Client: What is the target, and where is its site?

Consultant: It is a DUF1249 domain-containing protein from Gammaproteobacteria, possibly just one domain of it. The site is mostly helical, with some strand and loop residues, and mixes hydrophobic side chains with charged ones.

Client: The target sequence is: MNFSAAETTAKLQQRERSLFMRKLVRHNLTSLMGLYEENSSLLFRLIPEIRSLEVGSEQQLENPLPLILKIQEQSPYTTTLNLTHRFIGESGEEEEPSAKIRLYYDSDQAEVLSMSQGESLRSFLSLIKSGEENLDARWRLNLFLNHWLRYCLEQGYQF

The starting nanobody is: EVQLQASGGGFVQPGGSLRLSCAASGYTVSTNIIGWFRQAPGKEREFVSAILPEGSGVTYYADSVKGRFTISRDNSKNTVYLQMNSLRAEDTATYYCAPNRNPFFVRPVAEYNYWGQGTQVTVSS

Here is the predicted structure of the unmutated complex.
């Protein structure tokens, strides 16, 4: 099916919005263990050299918004890192979302250890239907991470 | 091309009120994030307010307008409104509305695309 450039742009943007809502619904059925495994895979795509980065190192990607990676811990079987978006708001720099994440190399899993309580998380959770309110808090945070990492990859971030 | 068109600006005295309208074409306001921004001469475009999709119940305001401005939506008219009360000289700017396609970043101007013509608001005694 061939469309003009203007029609194609409008249809793609409409489709992107529809796909986001459908992806969110589909992921509501993903198990917590499935999220841990997917998030590990997404983190390796975002940070291919993750296991060789030095503790205390910090890297920043600029586009479309600053994304900051800080390595907090390295061991033979785990990495603990902080991933943070930063932007200039009305009142100065804002840092959200921000997550402390641990990867486990023996199981190929990643989990959120802590997450900033900011607008990004609140906005994301407001789109989950109220029947989903009973889902495990760990599940909610790791679902947020999953969608956040997919957003980062779609925007072309790579460390 | 999707456009959101801002209207309803004008001249008003300090303490007065205006209601701005954001009419959408090729775009459904009830299922998307819509934001209001403003730009004063010599300044960068800055966030004013945003409304999330129908059902979320979430709205956001810049600290400088919180308590004075109210964002709302009329889905039957496919229109978002910004009610501006207790207006001050520093509210003088061109006001724009624009869509945002993701829930992660509601405030950054870079996350908004498809800017229409703005509407001028001038607050002067």
């Amino acid at each position: 099916m061939n469309f003009s450039a203007a029609e194609t742009t409008a249809k793609l943007q409409q489709r992107e919005r529809s796909l986001f809502m459908r992806k969110l619904v589909r992921h509501n059925l993903t198990s917590l263990m499935g999220l841990y495994e997917e998030n590990s895979s997404l983190l390796f795509r975002l940070i291919p050299e993750i296991r060789s980065l030095e503790v205390g190192s910090e890297q920043q990607l600029e586009n479309p918004l600053p994304l900051i990676l800080k390595i907090q811990e390295q061991s033979p079987y785990t990495t603990t890192l902080n991933l943070t978006h930063r932007f200039i708001g009305e009142s100065g720099e804002e840092e959200e979302p921000s997550a402390k994440i641990r990867l486990y190399y023996d199981s190929d899993q990643a989990e959120v250890l802590s997450m900033s309580q900011g607008e990004s998380l609140r906005s994301f959770l407001s789109l989950i239907k109220s029947g989903e309110e009973n889902l495990d808090a760990r599940w909610r945070l790791n679902l947020f991470l999953n969608h956040w990492l997919r957003y980062c990859l779609e925007q072309g971030y790579q460390f | 091309e999707v456009q959101l068109q801002a209207s309803g600006g004008g001249f008003v005295q300090p303490g007065g009120s205006l209601r701005l309208s954001c009419a959408a074409s090729g775009y459904t306001v009830s299922t998307n994030i819509i934001g209001w921004f403003r730009q004063a001469p010599g300044k960068e475009r800055e966030f004013v307010s945003a409304i999330l999709p129908e059902g979320s119940g979430v709205t956001y305001y810049a600290d400088s307008v919180k308590g004075r401005f109210t964002i709302s939506r009329d889905n039957s008219k496919n229109t978002v409104y910004l009610q501006m009360n207790s207006l001050r000289a520093e509210d003088t700017a061109t006001y724009y509305c624009a869509p945002n396609r993701n829930p992660f970043f509601v405030r950054p101007v870079a996350e908004y695309n498809y800017w229409g013509q703005g509407t001028q608001v001038t607050v002067s005694s």

How should I read your answers?

Consultant: Every structure and binding outcome is a prediction from assessing modelled interfaces, not a measurement. Numbering runs sequentially along each chain, without an antibody scheme. Replacements are always in the binder, and each mutant is compared with the parent, the best design so far.

Client: What happens with R101G and N113D in CDR3?

Consultant: Predicted binding is far weaker. In the parent, R101 lies against the target's R17, while N113 has no consistent partner. The mutant has no reliable placement on the target. Glycine removes a side chain and may loosen the loop, but the effects of the replacements can't be separated.

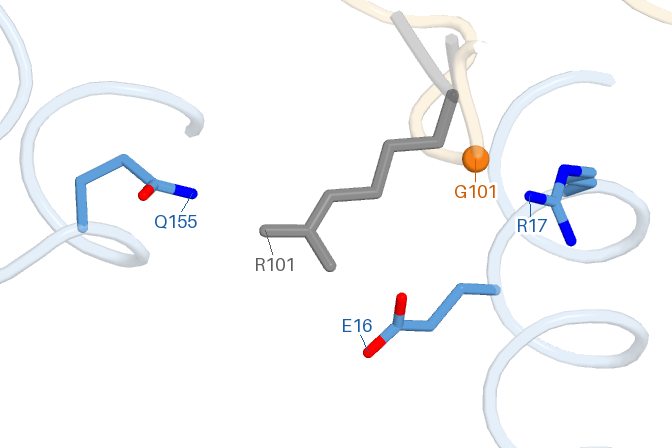
R101G is overlaid on the parent's pose near target E16, R17 and Q155, with the old side chain gray, the new orange and target residues blue. Dashes in these pictures mark polar contacts in a single prediction; only those that persist from model to model count as bonds in the text.

Client: And L52S and S56I in CDR2, with R101P?

Consultant: This is a much poorer predicted binder, with no trustworthy pose. The parent's L52, S56 and R101 rest on target S123, S126 and R17, respectively. Serine shrinks the first contact, isoleucine removes a hydroxyl from the second, and proline constrains the CDR3 backbone. Any of these could contribute.

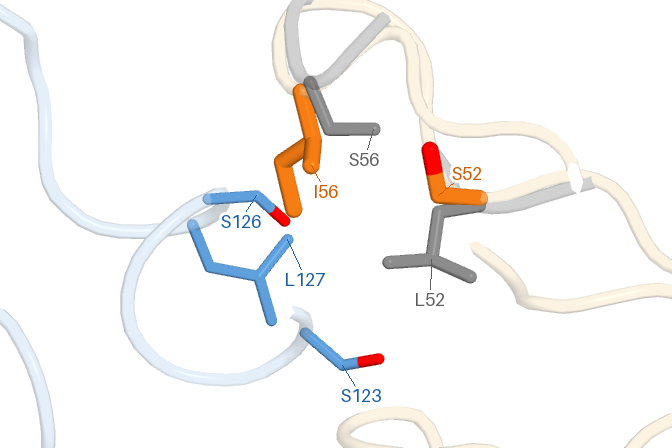
S56I and L52S are overlaid on the parent's pose beside target S123, S126 and L127.

Client: What about L52N, N102K and F105W?

Consultant: Predicted affinity is far lower, and the complex is unresolved. Besides L52's contact with target S123, this disturbs CDR3, where N102 meets target Y151 and F105 nestles among L65, H85, P97 and Y151. Tryptophan may be too bulky there, though the added charge and the lost leucine are also candidates.

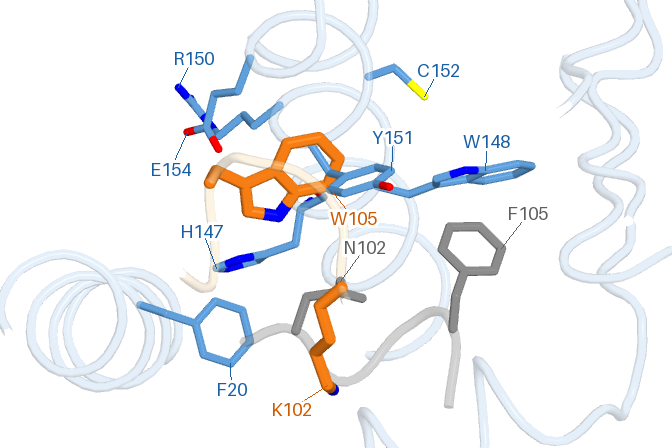
F105W and N102K are overlaid on the parent's pose near target H147, W148 and Y151.

Client: How does P103I fare with N113D?

Consultant: It is far inferior by the score. The parent's P103 sits against target F20 and L127, and N113 makes no lasting contact. Isoleucine keeps position 103 hydrophobic, yet no dependable pose emerges, so the contacts leave this result unexplained.

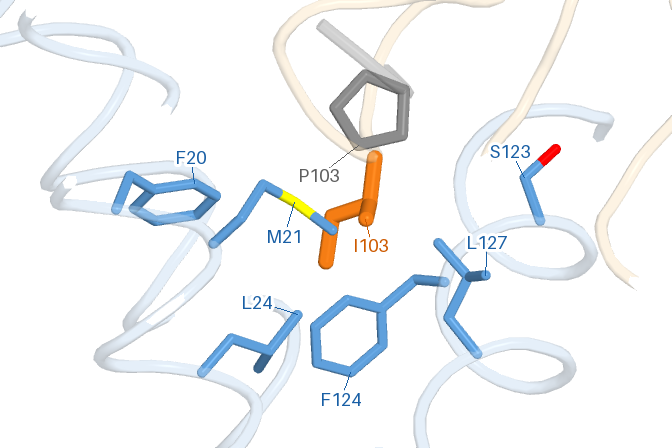
P103I is shown with target F20, F124 and L127.

Client: Suppose we make P99N and R107S in CDR3.

Consultant: That is expected to reduce affinity sharply, and the binding geometry becomes uncertain. R107 lies along target E119 and forms a salt bridge with it, which short, neutral serine cannot do. P99 has no regular target contact, although its ring might help shape the loop.

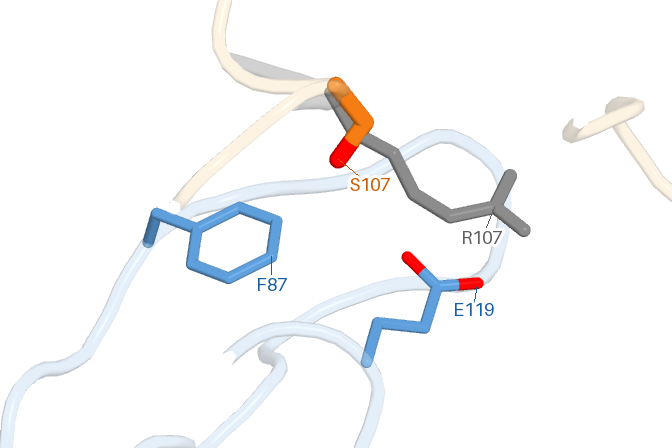
R107S is overlaid on the parent's pose near target F87 and E119.

Client: What do P103I, P108V and E111Q do?

Consultant: Predicted binding is stronger, and this becomes the parent. The binder repositions, with I103 against target F124 where proline met F20 and L127. V108 keeps target F87 but loses L65, and Q111 preserves the hydrogen bond to target Y151 without a charge. The binder's F104 gains packing against target P97 and S120, giving up F124 and its backbone hydrogen bond to S120.

Replacing the prolines may let the loop settle differently against this hydrophobic surface. Since P103I is also in an earlier losing mutant, the credit stays with the combination.

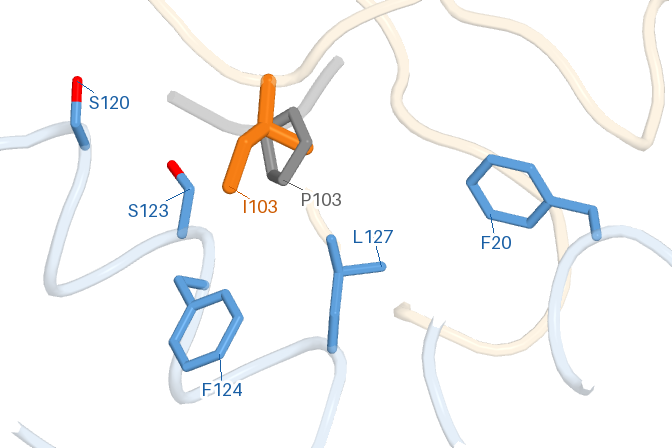
P103I is shown among target F20, S120, F124 and L127.

Client: How about L52Y and G55T in CDR2?

Consultant: The pair is a poorer predicted binder. L52 only grazes target S123 in this parent, whereas tyrosine packs against it and forms a hydrogen bond. G55's faint contact with target S130 disappears with threonine, and the pose moves. The contacts don't clearly explain the decline, but an added hydrogen bond evidently guarantees nothing.

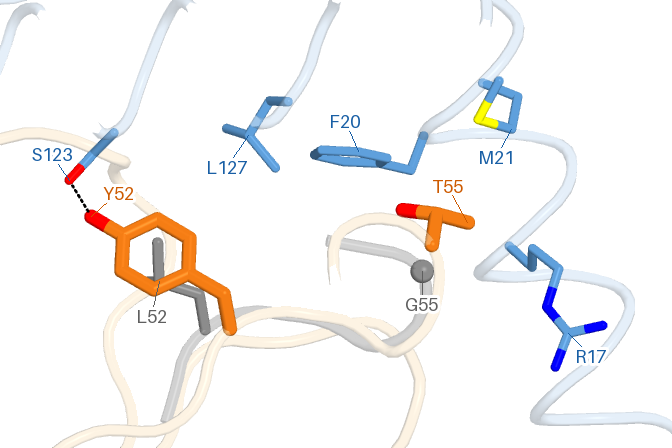
L52Y and G55T are shown near target F20, S123 and L127.

Client: And N102L with F105Y?

Consultant: Predicted affinity falls a long way, with no credible pose. N102 rests on target Y151, and F105 is now surrounded by L65, H85, F87, P97 and Y151. Tyrosine's hydroxyl may be hard to accommodate in that largely nonpolar space, though losing the asparagine could matter too.

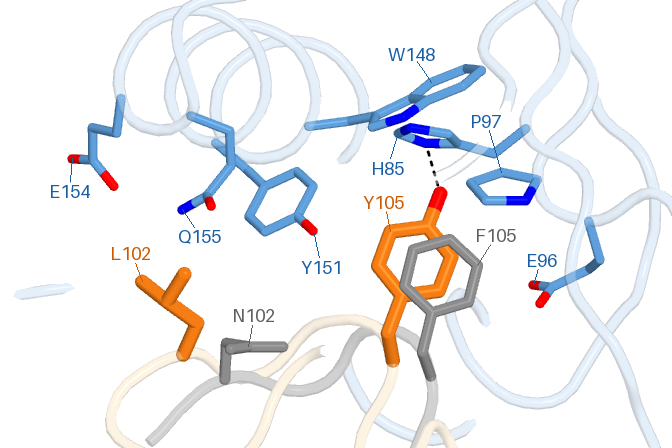
F105Y and N102L are shown near target H85, P97 and Y151.

Client: What if we combine I103F and F104A?

Consultant: By the score, that is greatly inferior, and its placement is unreliable. I103 contacts target F124, while F104 fits among P97, S120, F144, H147, W148 and Y151. Alanine would leave this aromatic pocket largely empty, and a ring one position earlier apparently cannot compensate.

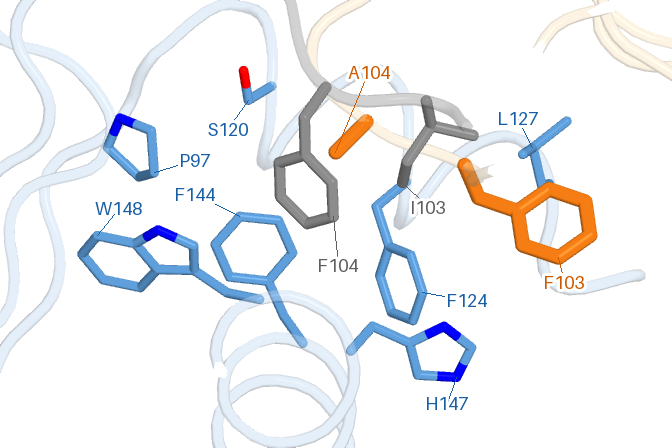
F104A and I103F are shown with target F124, F144, H147 and W148.

Client: What comes of P53F and S56Y?

Consultant: Predicted binding is about the same, so the parent stays. Its P53 touches target F20, and its S56 touches L127. The mutant sits differently, and neither new ring finds a stable partner. The added aromatic surface seems to go unused.

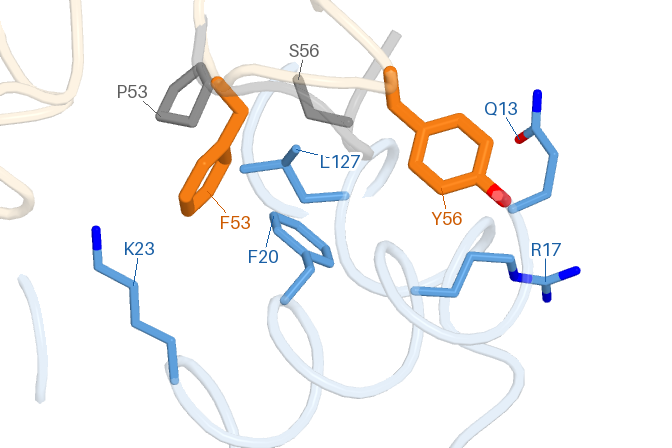
S56Y and P53F are shown near target R17, F20 and L127, with the parent overlaid on the mutant's pose.

Client: What about E54D in CDR2 and R101F in CDR3?

Consultant: These are expected to enhance affinity, and both are carried forward. E54's salt bridge to target R17 is lost with the shorter aspartate. R101 has no persistent contact in the parent, and F101 merely brushes target F20. As the pose adjusts, the binder's S56 comes to rest on target S126.

Removing a positive charge near the target's basic helix might help, but the contacts alone don't account for the gain.

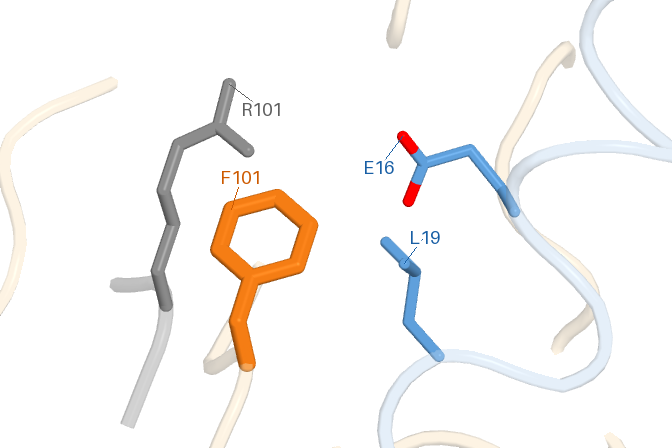
R101F is shown near target E16 and L19.

Client: How do F104L, F105I and Q111W compare?

Consultant: Predicted binding is much weaker, with no convincing arrangement. F104 occupies the pocket lined by target F144, H147 and W148, and F105 the neighboring one by H85 and F87. Aliphatic side chains keep the hydrophobicity but lose the flat rings. Q111, which touches target L65, also gives up the amide that hydrogen-bonds to Y151.

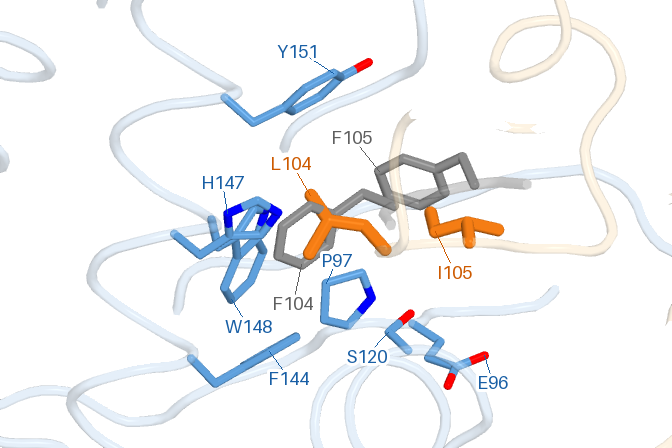
F104L and F105I are shown with target P97, F144, W148 and Y151.

Client: And F104E with F105L?

Consultant: Again, predicted affinity is far lower and the pose is undetermined. Both rings leave their pockets around target Y151. Burying glutamate near target F144 and W148 would probably be costly, and leucine may fill the space by L65 and F87 less completely.

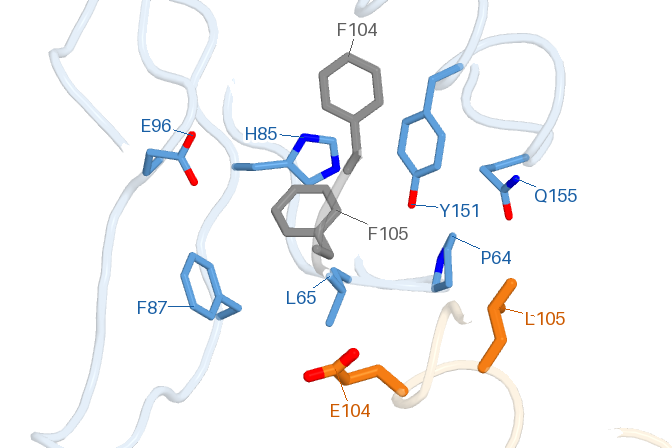
F104E and F105L are overlaid on the parent's pose near target L65, F87 and Y151.

Client: What happens with G26F in CDR1, plus S56Y and F104L?

Consultant: They make a far poorer predicted binder that lacks a reliable pose. G26 has no steady partner, S56 meets target S126, and F104 fills the aromatic pocket. S56Y appears earlier in a neutral pair, so I suspect F104L most, although it isn't isolated.

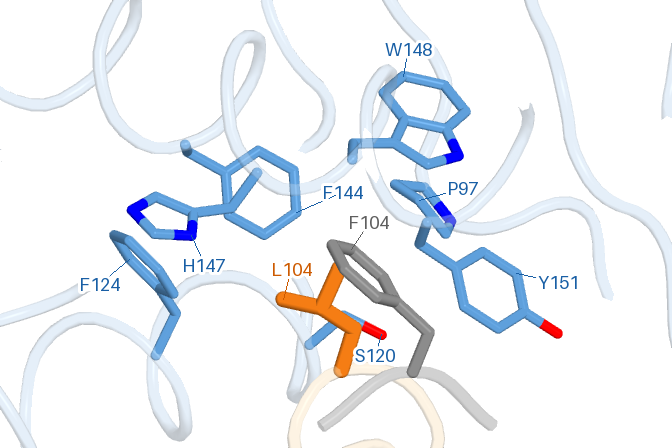
F104L is shown among target F144, H147, W148 and Y151.

Client: What about G26R, T31A and P53A?

Consultant: Predicted binding is weaker. Position 26 stays out of contact. Alanine loses both T31's light touch on target S18 and M21 and P53's packing against M21 and L127. The binder shifts, separating its S56 from target S126 and its V108 from L65, contacts this parent has. Trimming these peripheral side chains may leave the binder less well seated.

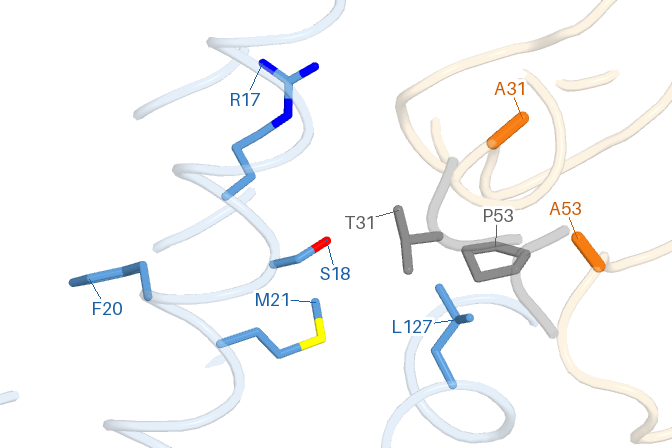
P53A and T31A are shown near target S18, M21 and L127.

Client: How does F105Y do with R107T?

Consultant: It is markedly inferior by the score, and no clear pose forms. R107 now makes salt bridges with both target E90 and E119, which threonine cannot replace. Tyrosine again brings a hydroxyl to F105's site by target H85 and F87. Either change could be responsible.

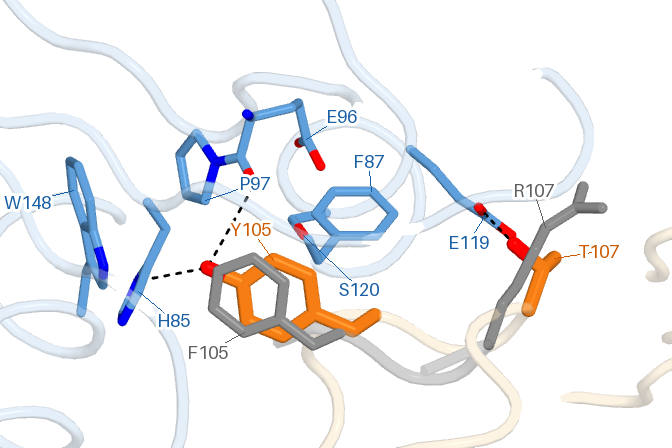
F105Y and R107T are shown near target H85, F87 and E119.

Client: And P53A with F105I?

Consultant: Expect a large drop in predicted affinity, with the placement left uncertain. The parent's P53 covers target M21 and L127, and F105 fills its pocket by L65 and F87. The earlier P53A mutant keeps a pose and suffers less, which suggests that losing the ring does more harm.

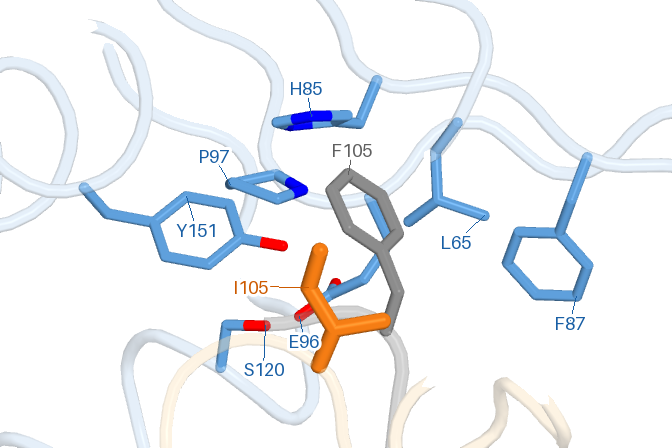
F105I is shown among target L65, H85, F87 and Y151.

Client: What do G55I and N113D do?

Consultant: They give a better predicted binder, which becomes the parent. Neither position has a consistent contact beforehand. Now I55 lies against target L127 and K129, offering nonpolar surface to leucine and probably to lysine's hydrocarbon stem, while D113 forms a salt bridge with target R17. The binder's S56 gains a hydrogen bond to target S126 and its F101 settles on Q14 and S18, although Q111 loses its hydrogen bond to target Y151.

Both replacements suit their partners, but neither is isolated. N113D also occurs in earlier losing mutants, so its value may depend on the surrounding changes.

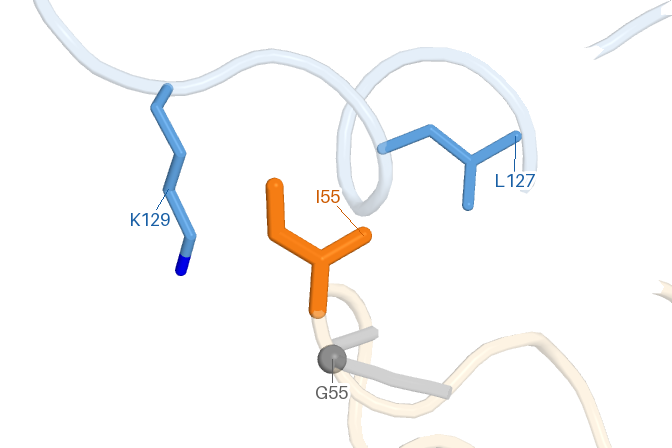
G55I is shown beside target L127 and K129.

Client: Which design is best overall?

Consultant: That one, carrying E54D, G55I, R101F, P103I, P108V, E111Q and N113D. Its predicted binding is far stronger than the starting design's, and its interface is modelled with confidence. Its sequence is: EVQLQASGGGFVQPGGSLRLSCAASGYTVSTNIIGWFRQAPGKEREFVSAILPDISGVTYYADSVKGRFTISRDNSKNTVYLQMNSLRAEDTATYYCAPNFNIFFVRVVAQYDYWGQGTQVTVSS

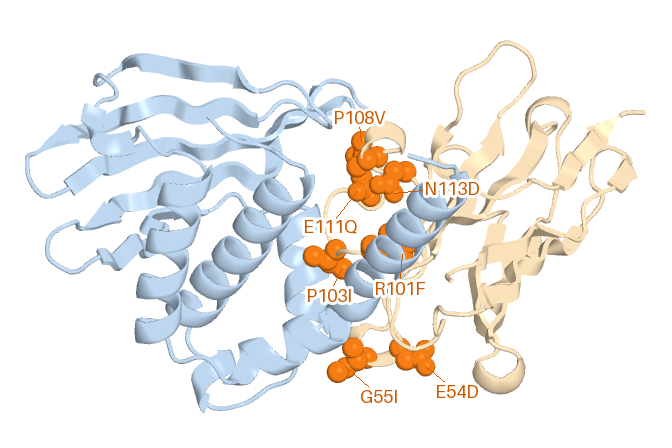
The final complex shows the target in pale blue, the binder in pale orange and the side chains that differ from the start as orange spheres.

Client: So what does this target want from a binder?

Consultant: The predictions favor a hydrophobic CDR3 built around two phenylalanines, with F104 against target F144, H147, W148 and Y151, and F105 against L65, H85, F87, P97 and Y151. Branched nonpolar side chains flank them, I103 on target F20, F124 and L127, and V108 on L65 and F87. F101 covers target Q14, R17 and S18, and N102 meets Y151.

Around that core, they favor complementary charges, with R107 reaching target E90 and E119 and D113 reaching R17. CDR2 lays nonpolar L52, P53 and I55 along the target from S123 to K129, while the hydroxyls of S56 and framework Y60 bond to target S126 and S123.

They argue against replacing either central phenylalanine, even conservatively, exchanging R107 for a short neutral residue, or trimming L52 or P53. These replacements all come in combinations, so treat each warning as an inference.